# Side-chain preferences of a minibinder against GreA

A loop proline, touched by every helix of the starting binder, is the most distinctive residue of this site on the transcription elongation factor GreA from Bacteria candidate phyla. The binder is a 68-residue miniprotein.

Target sequence: MSQIIVTAEGYKKMQDEIEHLKTTRRQEVADRLKDAISYGDLSENSEYQEAKEEQAFLEGKITSLSKEIQRAVIEKTTGTKESIHLGSKIKLKIDNDPTEEYEIVGAREADPFANKISNESPVGKGLLGRKKGEIFSIDAPVGTVKYEIVNILK

Starting binder: DRQARYKRMLRRLHRAIMRLERAIANGDDSPASRRRLKMLKKMHQKVLGVINVDEEELAGFADDDDDQ

Computed backbone of the complex, before any changes:
């Protein structure tokens, strides 16, 4: 069984989500089923069928997320600002664009609009282990893209 | 699936960038065209940071779908 490496914040988010599913969402769906059952003949009741489908989806999601939580390993910051790791915040210059701040996160937390780079992406893999001042390139569909690590902030 | 969505987005961005670069090279060069190209390239770079692909699959995005 492979491990899933996450930040401490990512792990807490997973725990909060499963708690929400197990308490709030489970009760909401149970209430929908109870209401649908109270209306009589269930064989053609579309509300009952929709609620049953939602229940199956919810329970599947809970099971899947529970397995992910079991496999999750929290990677703690063990080094200083010497090299890029999961959880690092960095200043990165891409080609001739102005320097921007990025955070290295797990794939589940990645967000292109929040500058959260996946450690499993080509860019993230190229960044991991590198130090301030290093330059590397990725051969992208549009051509070679150059990355310069301007600073490691945490 | 988010990854499937990101892969489709990357392919569409690549095609749009290639078309615009060809148009600019063929004389359709304007400040508006240049701004659009810069925007497309920036979005393409951001998607590269979230897409889970290996080197072989990434190279496959460079294989030309621009004629389709």
């Amino acid at each position: 069984m492979s491990q899933i490496i996450v930040t401490a914040e990512g792990y807490k988010k997973m725990q909060d989500e499963i708690e929400h599913l197990k308490t709030t969402r489970r009760q909401e769906v149970a209430d929908r089923l109870k209401d649908a059952i109270s209306y009589g003949d269930l064989s053609e009741n579309s509300e009952y069928q929709e609620a049953k489908e939602e229940q199956a989806f919810l329970e599947g999601k809970i099971t899947s997320l529970s397995k992910e939580i079991q496999r999750a390993v929290i990677e703690k910051t063990t080094g200083t600002k010497e090299s890029i790791h999961l959880g690092s915040k960095i200043k990165l210059k891409i080609d001739n664009d102005p320097t921007e701040e990025y955070e290295i996160v797990g794939a589940r937390e990645a967000d292109p609009f929040a500058n959260k780079i996946s450690n499993e992406s080509p860019v993230g893999k190229g960044l991991l282990g590198r130090k301030k001042g290093e330059i590397f390139s990725i051969d992208a569909p549009v051509g070679t893209v150059k990355y310069e690590i301007v600073n490691i902030l945490k | 699936d988010r990854q499937a969505r990101y892969k489709r987005m990357l392919r569409r961005l690549h095609r749009a960038i290639m078309r615009l670069e060809r148009a600019i090279a063929n004389g359709d060069d304007s400040p508006a065209s240049r701004r659009r190209l810069k925007m497309l390239k920036k979005m393409h770079q951001k998607v590269l940071g979230v897409i889970n692909v290996d080197e072989e699959e990434l190279a496959g995005f460079a294989d030309d779908d621009d004629d389709q």

All structures and binding effects described here are computed, not measured. Each variant is compared with the parent, the best design up to that point. Residues numbered up to 68 belong to the binder, and those above 90, including that proline, P141, belong to the target.

## Variant 1

The predicted outcome of H44->M + V53->N + A62->L for target engagement is a large loss. M44 and L62 keep their predecessors' contacts, but polar N53, in the loop after helix 2, largely leaves P122. L58 and F61 in helix 3 also release P141, and N52 loses its hydrogen bond to E120. Poorer coverage of the prolines may be responsible.

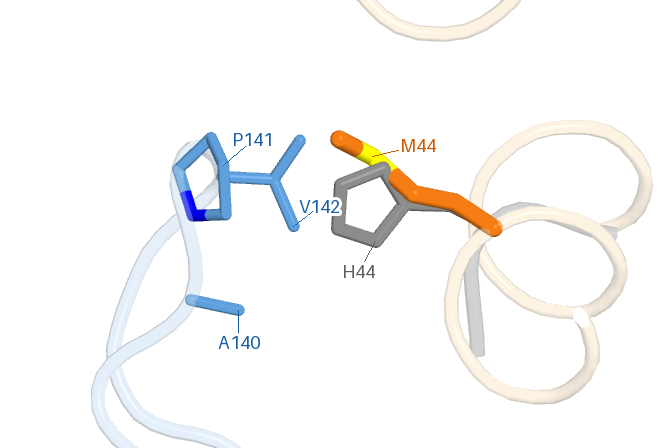
H44->M beside target A140, P141 and V142, with the old side chain gray, the new one orange and the target's residues blue. Only one of the repeated predictions is pictured each time, with dashes for its possible hydrogen bonds; the text goes by what most predictions agree on, which may be fewer bonds.

## Variant 2

Assessed computationally, L10->M + I51->V + F61->M performs like the parent. Position 10 in helix 1 makes no lasting contact either way, and loop position 51 remains peripheral. M61 only grazes P141, suggesting that the aromatic ring is dispensable here.

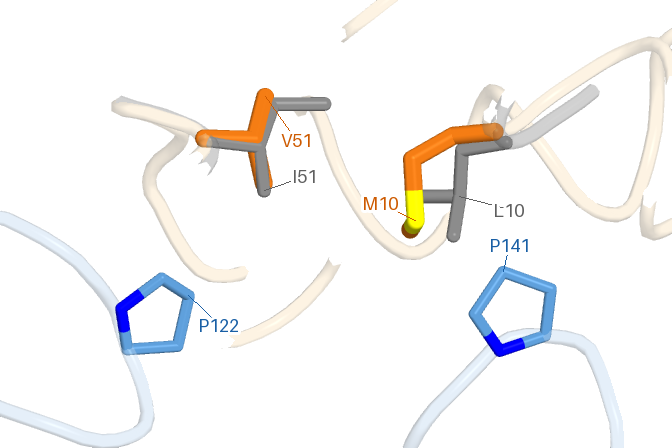
I51->V and L10->M with target P122 and P141.

## Variant 3

It would seem that K46->S + I51->M + V53->I leaves predicted affinity much lower. K46, in helix 2, forms a salt bridge with E100 and a hydrogen bond to N115; short, uncharged serine makes neither and rests against P112. Positions 51 and 53 keep their contacts, making the lysine the likeliest cause, although the N52 hydrogen bond also disappears.

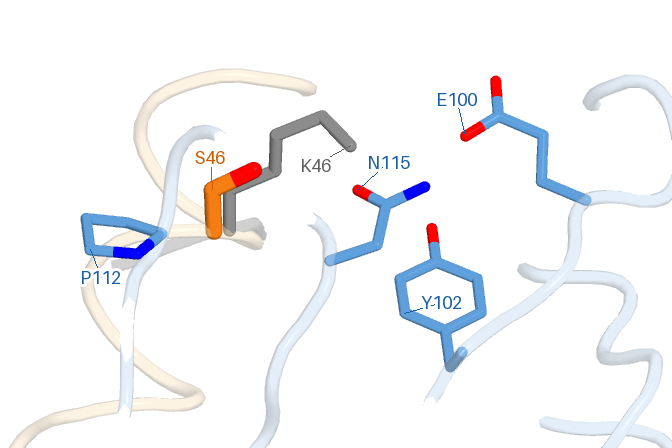
K46->S with target E100, Y102, P112 and N115.

## Variant 4

The L10->K + K42->Q + K46->M variant is predicted to bind far worse. No reliable bound arrangement emerges, so new contacts cannot be read. Both helix 2 lysines that pair with E100 are gone, plausibly leaving that acid without a countercharge.

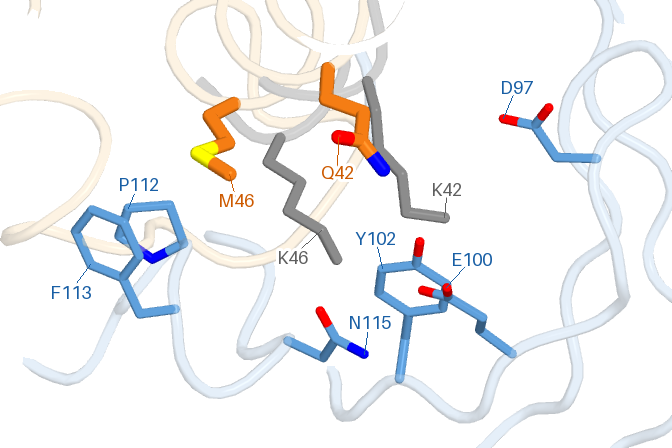
K46->M and K42->Q, laid onto the parent's pose, near target D97, E100, P112 and N115.

## Variant 5

For K46->L + L48->K + F61->H, computed affinity worsens sharply, and the binder's placement is again uncertain. Leucine cannot supply the polar bonds of K46, while position 48 brings a charge toward nonpolar P122, V123 and A140. Either could contribute, as could the more polar ring at 61.

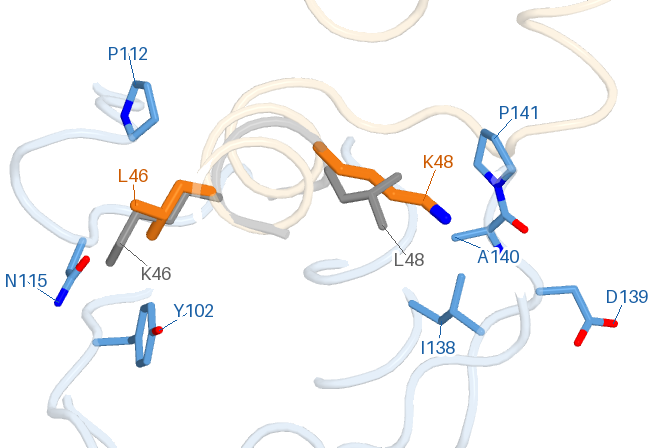
K46->L and L48->K, laid onto the parent's pose, near target P112, N115, I138 and A140.

## Variant 6

With Y6->F + L48->F + I51->R in place, the binder is predicted to underperform the parent badly. Y6, which lies against P112 in the parent, loses its hydroxyl, position 48 grows, and position 51 becomes charged. Without a dependable model of the complex, the cause remains unresolved.

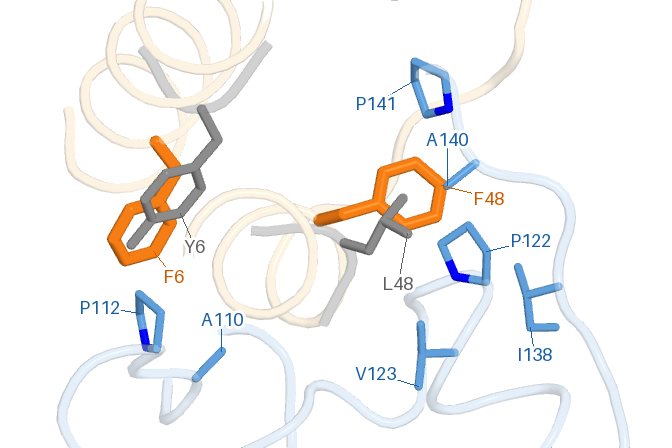
L48->F and Y6->F with target P112, P122, V123 and A140.

## Variant 7

The modelled outcome of R2->Y + K42->Q + L48->F is a large loss. Y2 gives up the hydrogen bond to the R108 backbone, and Q42 trades the E100 salt bridge for a hydrogen bond to D97. F48 settles against P122, A140 and P141, which leucine hardly reaches. The lost polar bonds may outweigh this added packing.

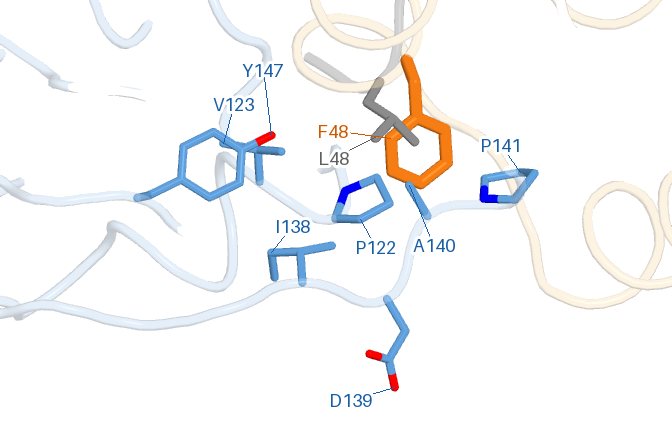
L48->F with target P122, V123, A140 and P141.

## Variant 8

On assessment, H44->F + Q45->G + V53->I is predicted to perform like the parent. In helix 2, F44 keeps V142 and exchanges P141 for A140, while G45 replaces packing on I94 with a backbone hydrogen bond to Y147. I53 still covers P122, so this conservative change probably does not explain variant 3.

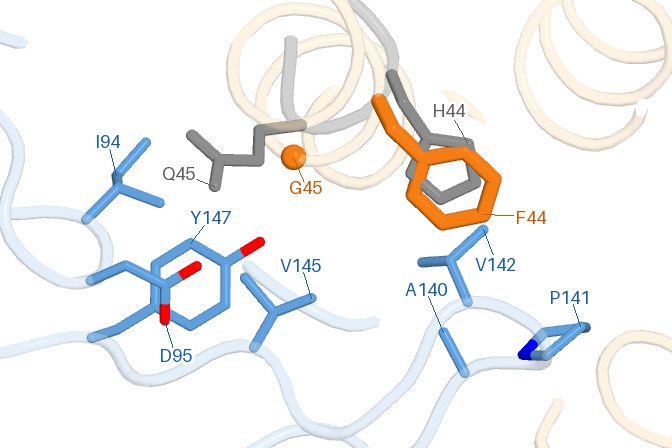
Q45->G and H44->F with target I94, A140, V142 and Y147.

## Variant 9

R2->L + H14->F + Q45->D seems to leave predicted affinity about where it was. F14, in helix 1, adds V142 to its P141 contact. D45 retains I94 but approaches the like charges of D95 and D97. The hydrogen bonds from positions 2 and 52 both vanish, so neither appears essential, though gains may be masking losses.

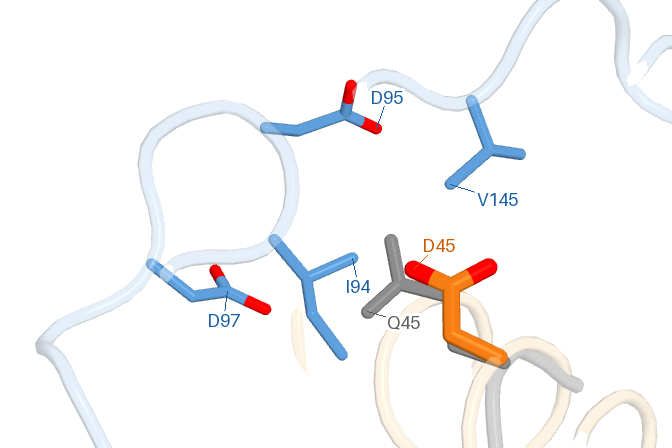
Q45->D with target I94, D95, D97 and V145.

## Variant 10

The K46->H + L48->D + I51->E variant is expected to bind far worse and has no trustworthy pose. Histidine is shorter than lysine and mostly neutral, making it a poor partner for E100. The new acids, near a nonpolar patch and E120 respectively, may compound the problem.

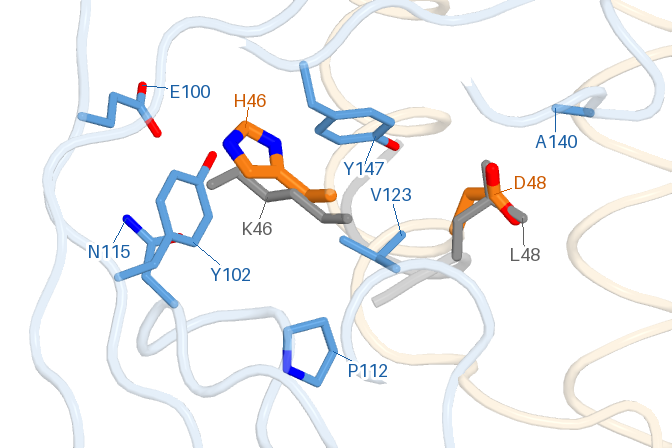
K46->H and L48->D, laid onto the parent's pose, near target E100, N115, V123 and A140.

## Variant 11

For R2->F + I51->A + L58->Y, predicted affinity worsens. F2 has no stable partner, and A51 stays marginal. The larger Y58 shifts from P122 to A140 while keeping P141, from which H44 and F61 withdraw. Tyrosine may disturb the packing shared around this proline, but its effect is not isolated.

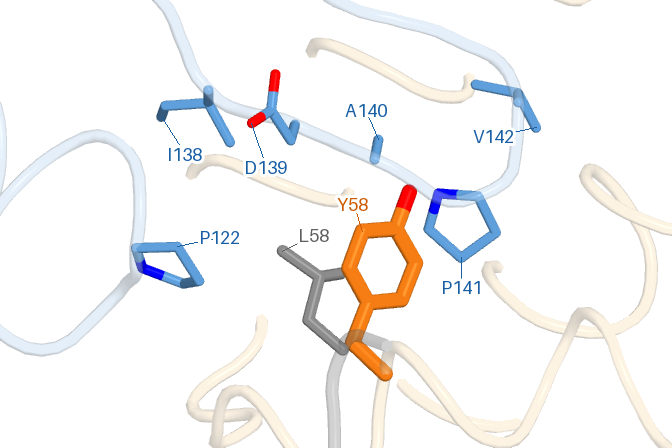
L58->Y with target P122, A140 and P141.

## Variant 12

With V50->S + N52->D + F61->L in place, the modelled binder underperforms the parent. At the end of helix 2, valine covers A110, D111 and P112, whereas serine keeps only P112. D52 replaces a hydrogen bond to E120 with a neighbouring like charge, and L61 leaves P141. Reduced packing and repulsion are both plausible costs.

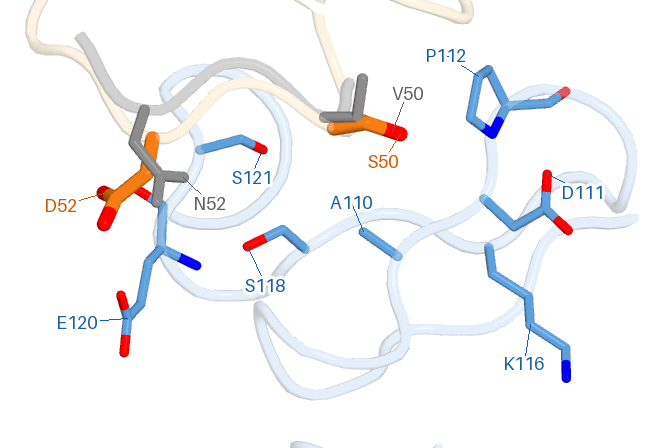
V50->S and N52->D with target A110, D111, P112 and E120.

## Variant 13

The predicted result of Y6->M + L10->V + G49->R is a large loss. M6 leaves P112, and V10 remains out of contact. R49 preserves glycine's backbone hydrogen bonds to S118 and S121 but presses a long, charged side chain against I117 and V123. Both E100 salt bridges disappear, suggesting that the bulk displaces helix 2.

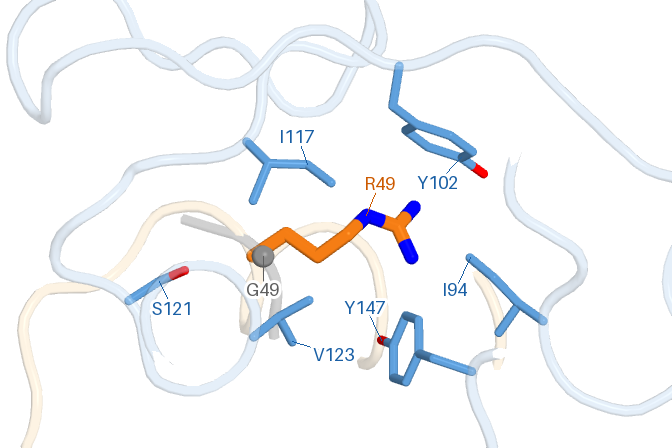
G49->R with target I94, I117, S121 and V123.

## Variant 14

Assessed in the model, M18->K + L48->F + N52->V outperforms the parent. F48 spreads across P122, V123, I138, A140 and P141, a nonpolar surface suited to a broad ring. V52 packs against E120 instead of hydrogen bonding, and K18 merely brushes V142. F48 is the likeliest contributor, which would attribute the losses in variants 6 and 7 to its companions. All three changes pass into the new parent.

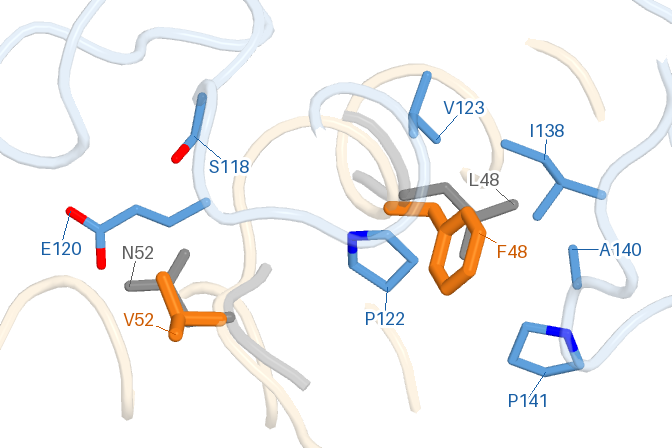
L48->F and N52->V with target E120, P122, V123, I138 and A140.

## Variant 15

It would seem that K18->S + K46->R + V47->A leaves computed affinity far lower. R46 retains the lysine's contacts with E100, P112 and N115, and positions 18 and 47 have little contact to lose. The contacts do not explain this result, but preserving charge at 46 evidently offers no guarantee.

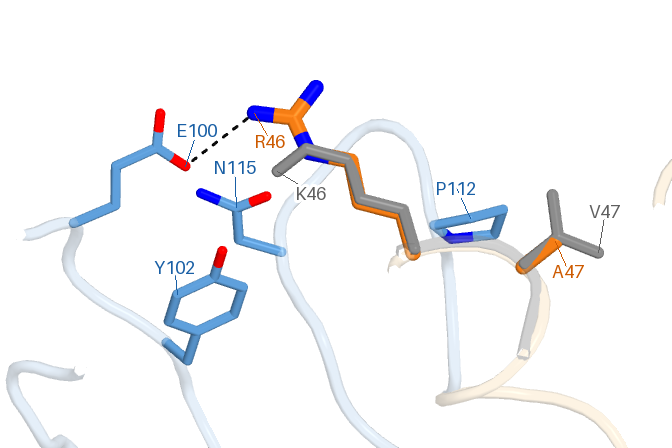
K46->R and V47->A with target E100, Y102, P112 and N115.

## Variant 16

The K38->F + H44->Q + F48->V variant is predicted to bind worse. F38, in helix 2, lies against D97, and Q44 keeps V142 but loses P141. Small V48 only skims the surface that phenylalanine covers, which supports a role for the ring without isolating it.

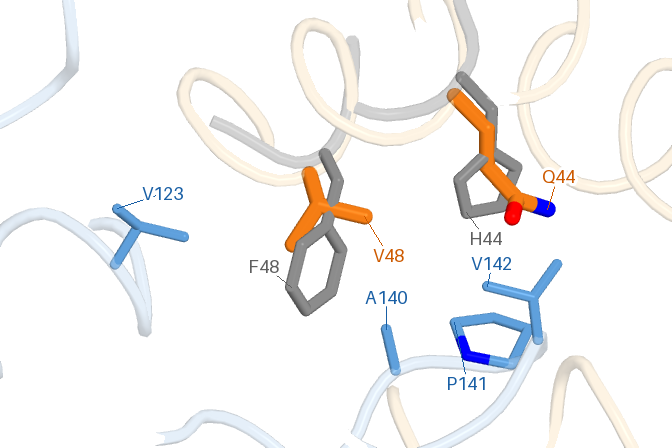
F48->V and H44->Q, with the parent laid onto the new pose, near target V123, A140, P141 and V142.

## Variant 17

For L10->M + I17->L + K46->L, modelled affinity worsens greatly. L46 retains P112 but cannot bond to E100 or N115, and a new salt bridge from K42 to D97 apparently fails to compensate. In helix 1, M10 makes no lasting contact and L17 loosens from V142, so the cost may be shared.

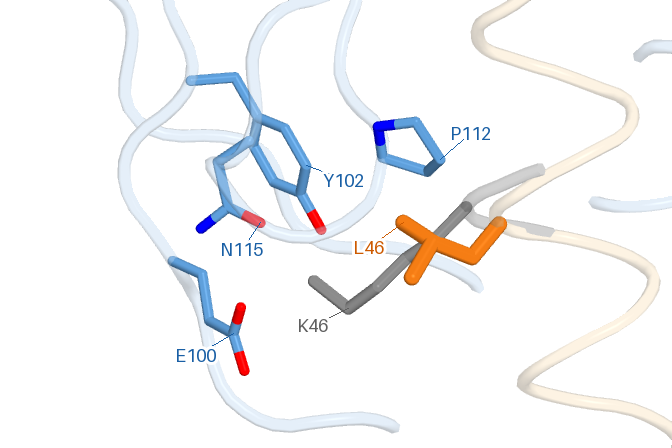
K46->L with target E100, Y102, P112 and N115.

## Variant 18

With L10->F + H14->G + Q45->A in place, the binder is predicted to outbind the parent. F10 reaches P141, which leucine only grazes, while G14 surrenders most of the histidine's contact with P141 and V142. A45 draws back from I94, and H44 and F48 release P141. Removing the histidine may make room for the new ring, one helical turn away. All three changes are carried forward.

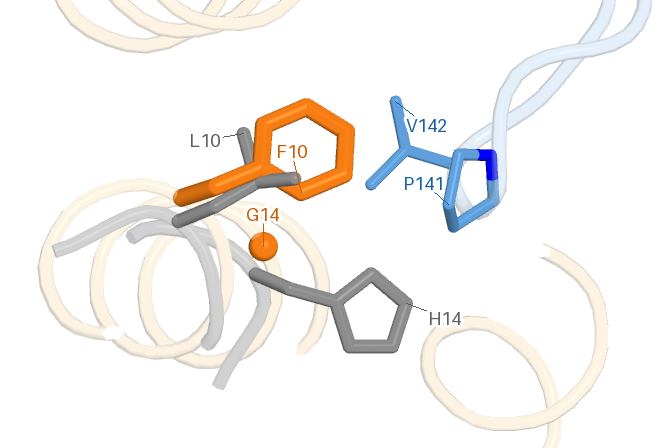
H14->G and L10->F with target P141 and V142.

## Variant 19

The computed outcome of G14->M + M43->R + G49->M is a loss. M14 regains V142, but charged R43 in helix 2 abandons the aromatic F113. M49 keeps the backbone hydrogen bonds and adds packing on I94, Y102, I117 and V123. These additions bring no net benefit, perhaps because of crowding at 49 or the lost F113 contact.

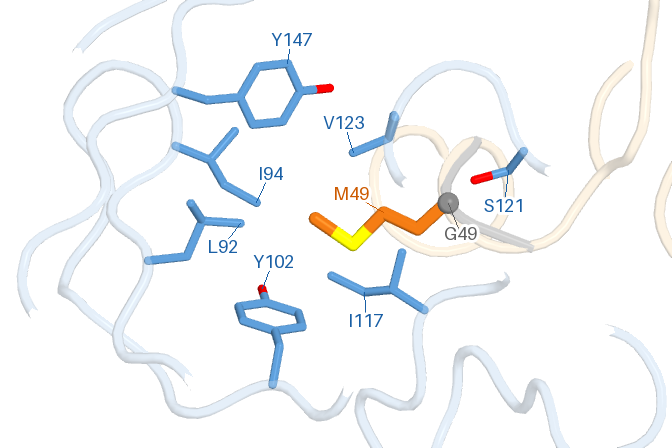
G49->M with target I94, Y102, I117 and V123.

## What the target wants from a binder

The best design is variant 18, carrying L10->F + H14->G + M18->K + Q45->A + L48->F + N52->V. It is predicted to bind far better than the starting design, with a confidently modelled interface.

Final binder: DRQARYKRMFRRLGRAIKRLERAIANGDDSPASRRRLKMLKKMHAKVFGVIVVDEEELAGFADDDDDQ

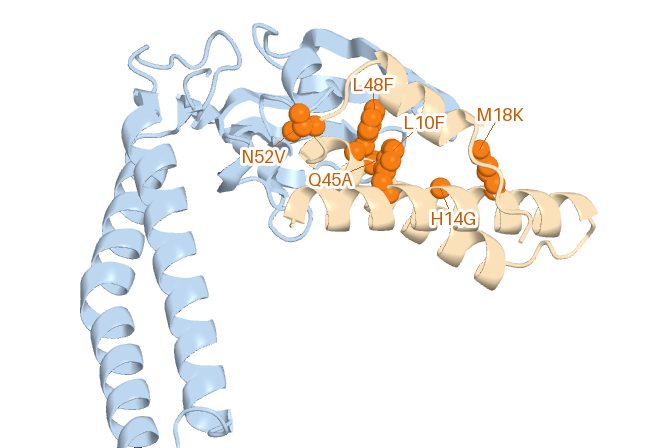
The whole final complex, with the target pale blue, the binder pale orange and side chains that differ from the start as orange spheres.

The predictions favor an interface centred on helix 2, with lysines at 42 and 46 facing target E100 and K46 also bonding to N115. Every variant replacing either lysine fares far worse, even with arginine at 46, although other changes always accompany them. Glycine is favored at 49, where the backbone bonds to S118 and S121.

Around this polar core, the predictions favor nonpolar coverage: a broad ring at 48 over P122, V123, I138 and A140, valine at 50 against A110 to P112, and valine or isoleucine at 53 on P122. Y6 covers P112, M43 meets F113, and I17 and H44 meet V142. F10, paired with glycine at 14, joins helix 3 on P141. Positions 2 and 45 appear more permissive.

The same predictions argue against bulk at 49, charged or small residues at 48, polar replacements at 43, 50 and 53, and acids near E120. Because every change is tested in combination, these preferences remain inferences.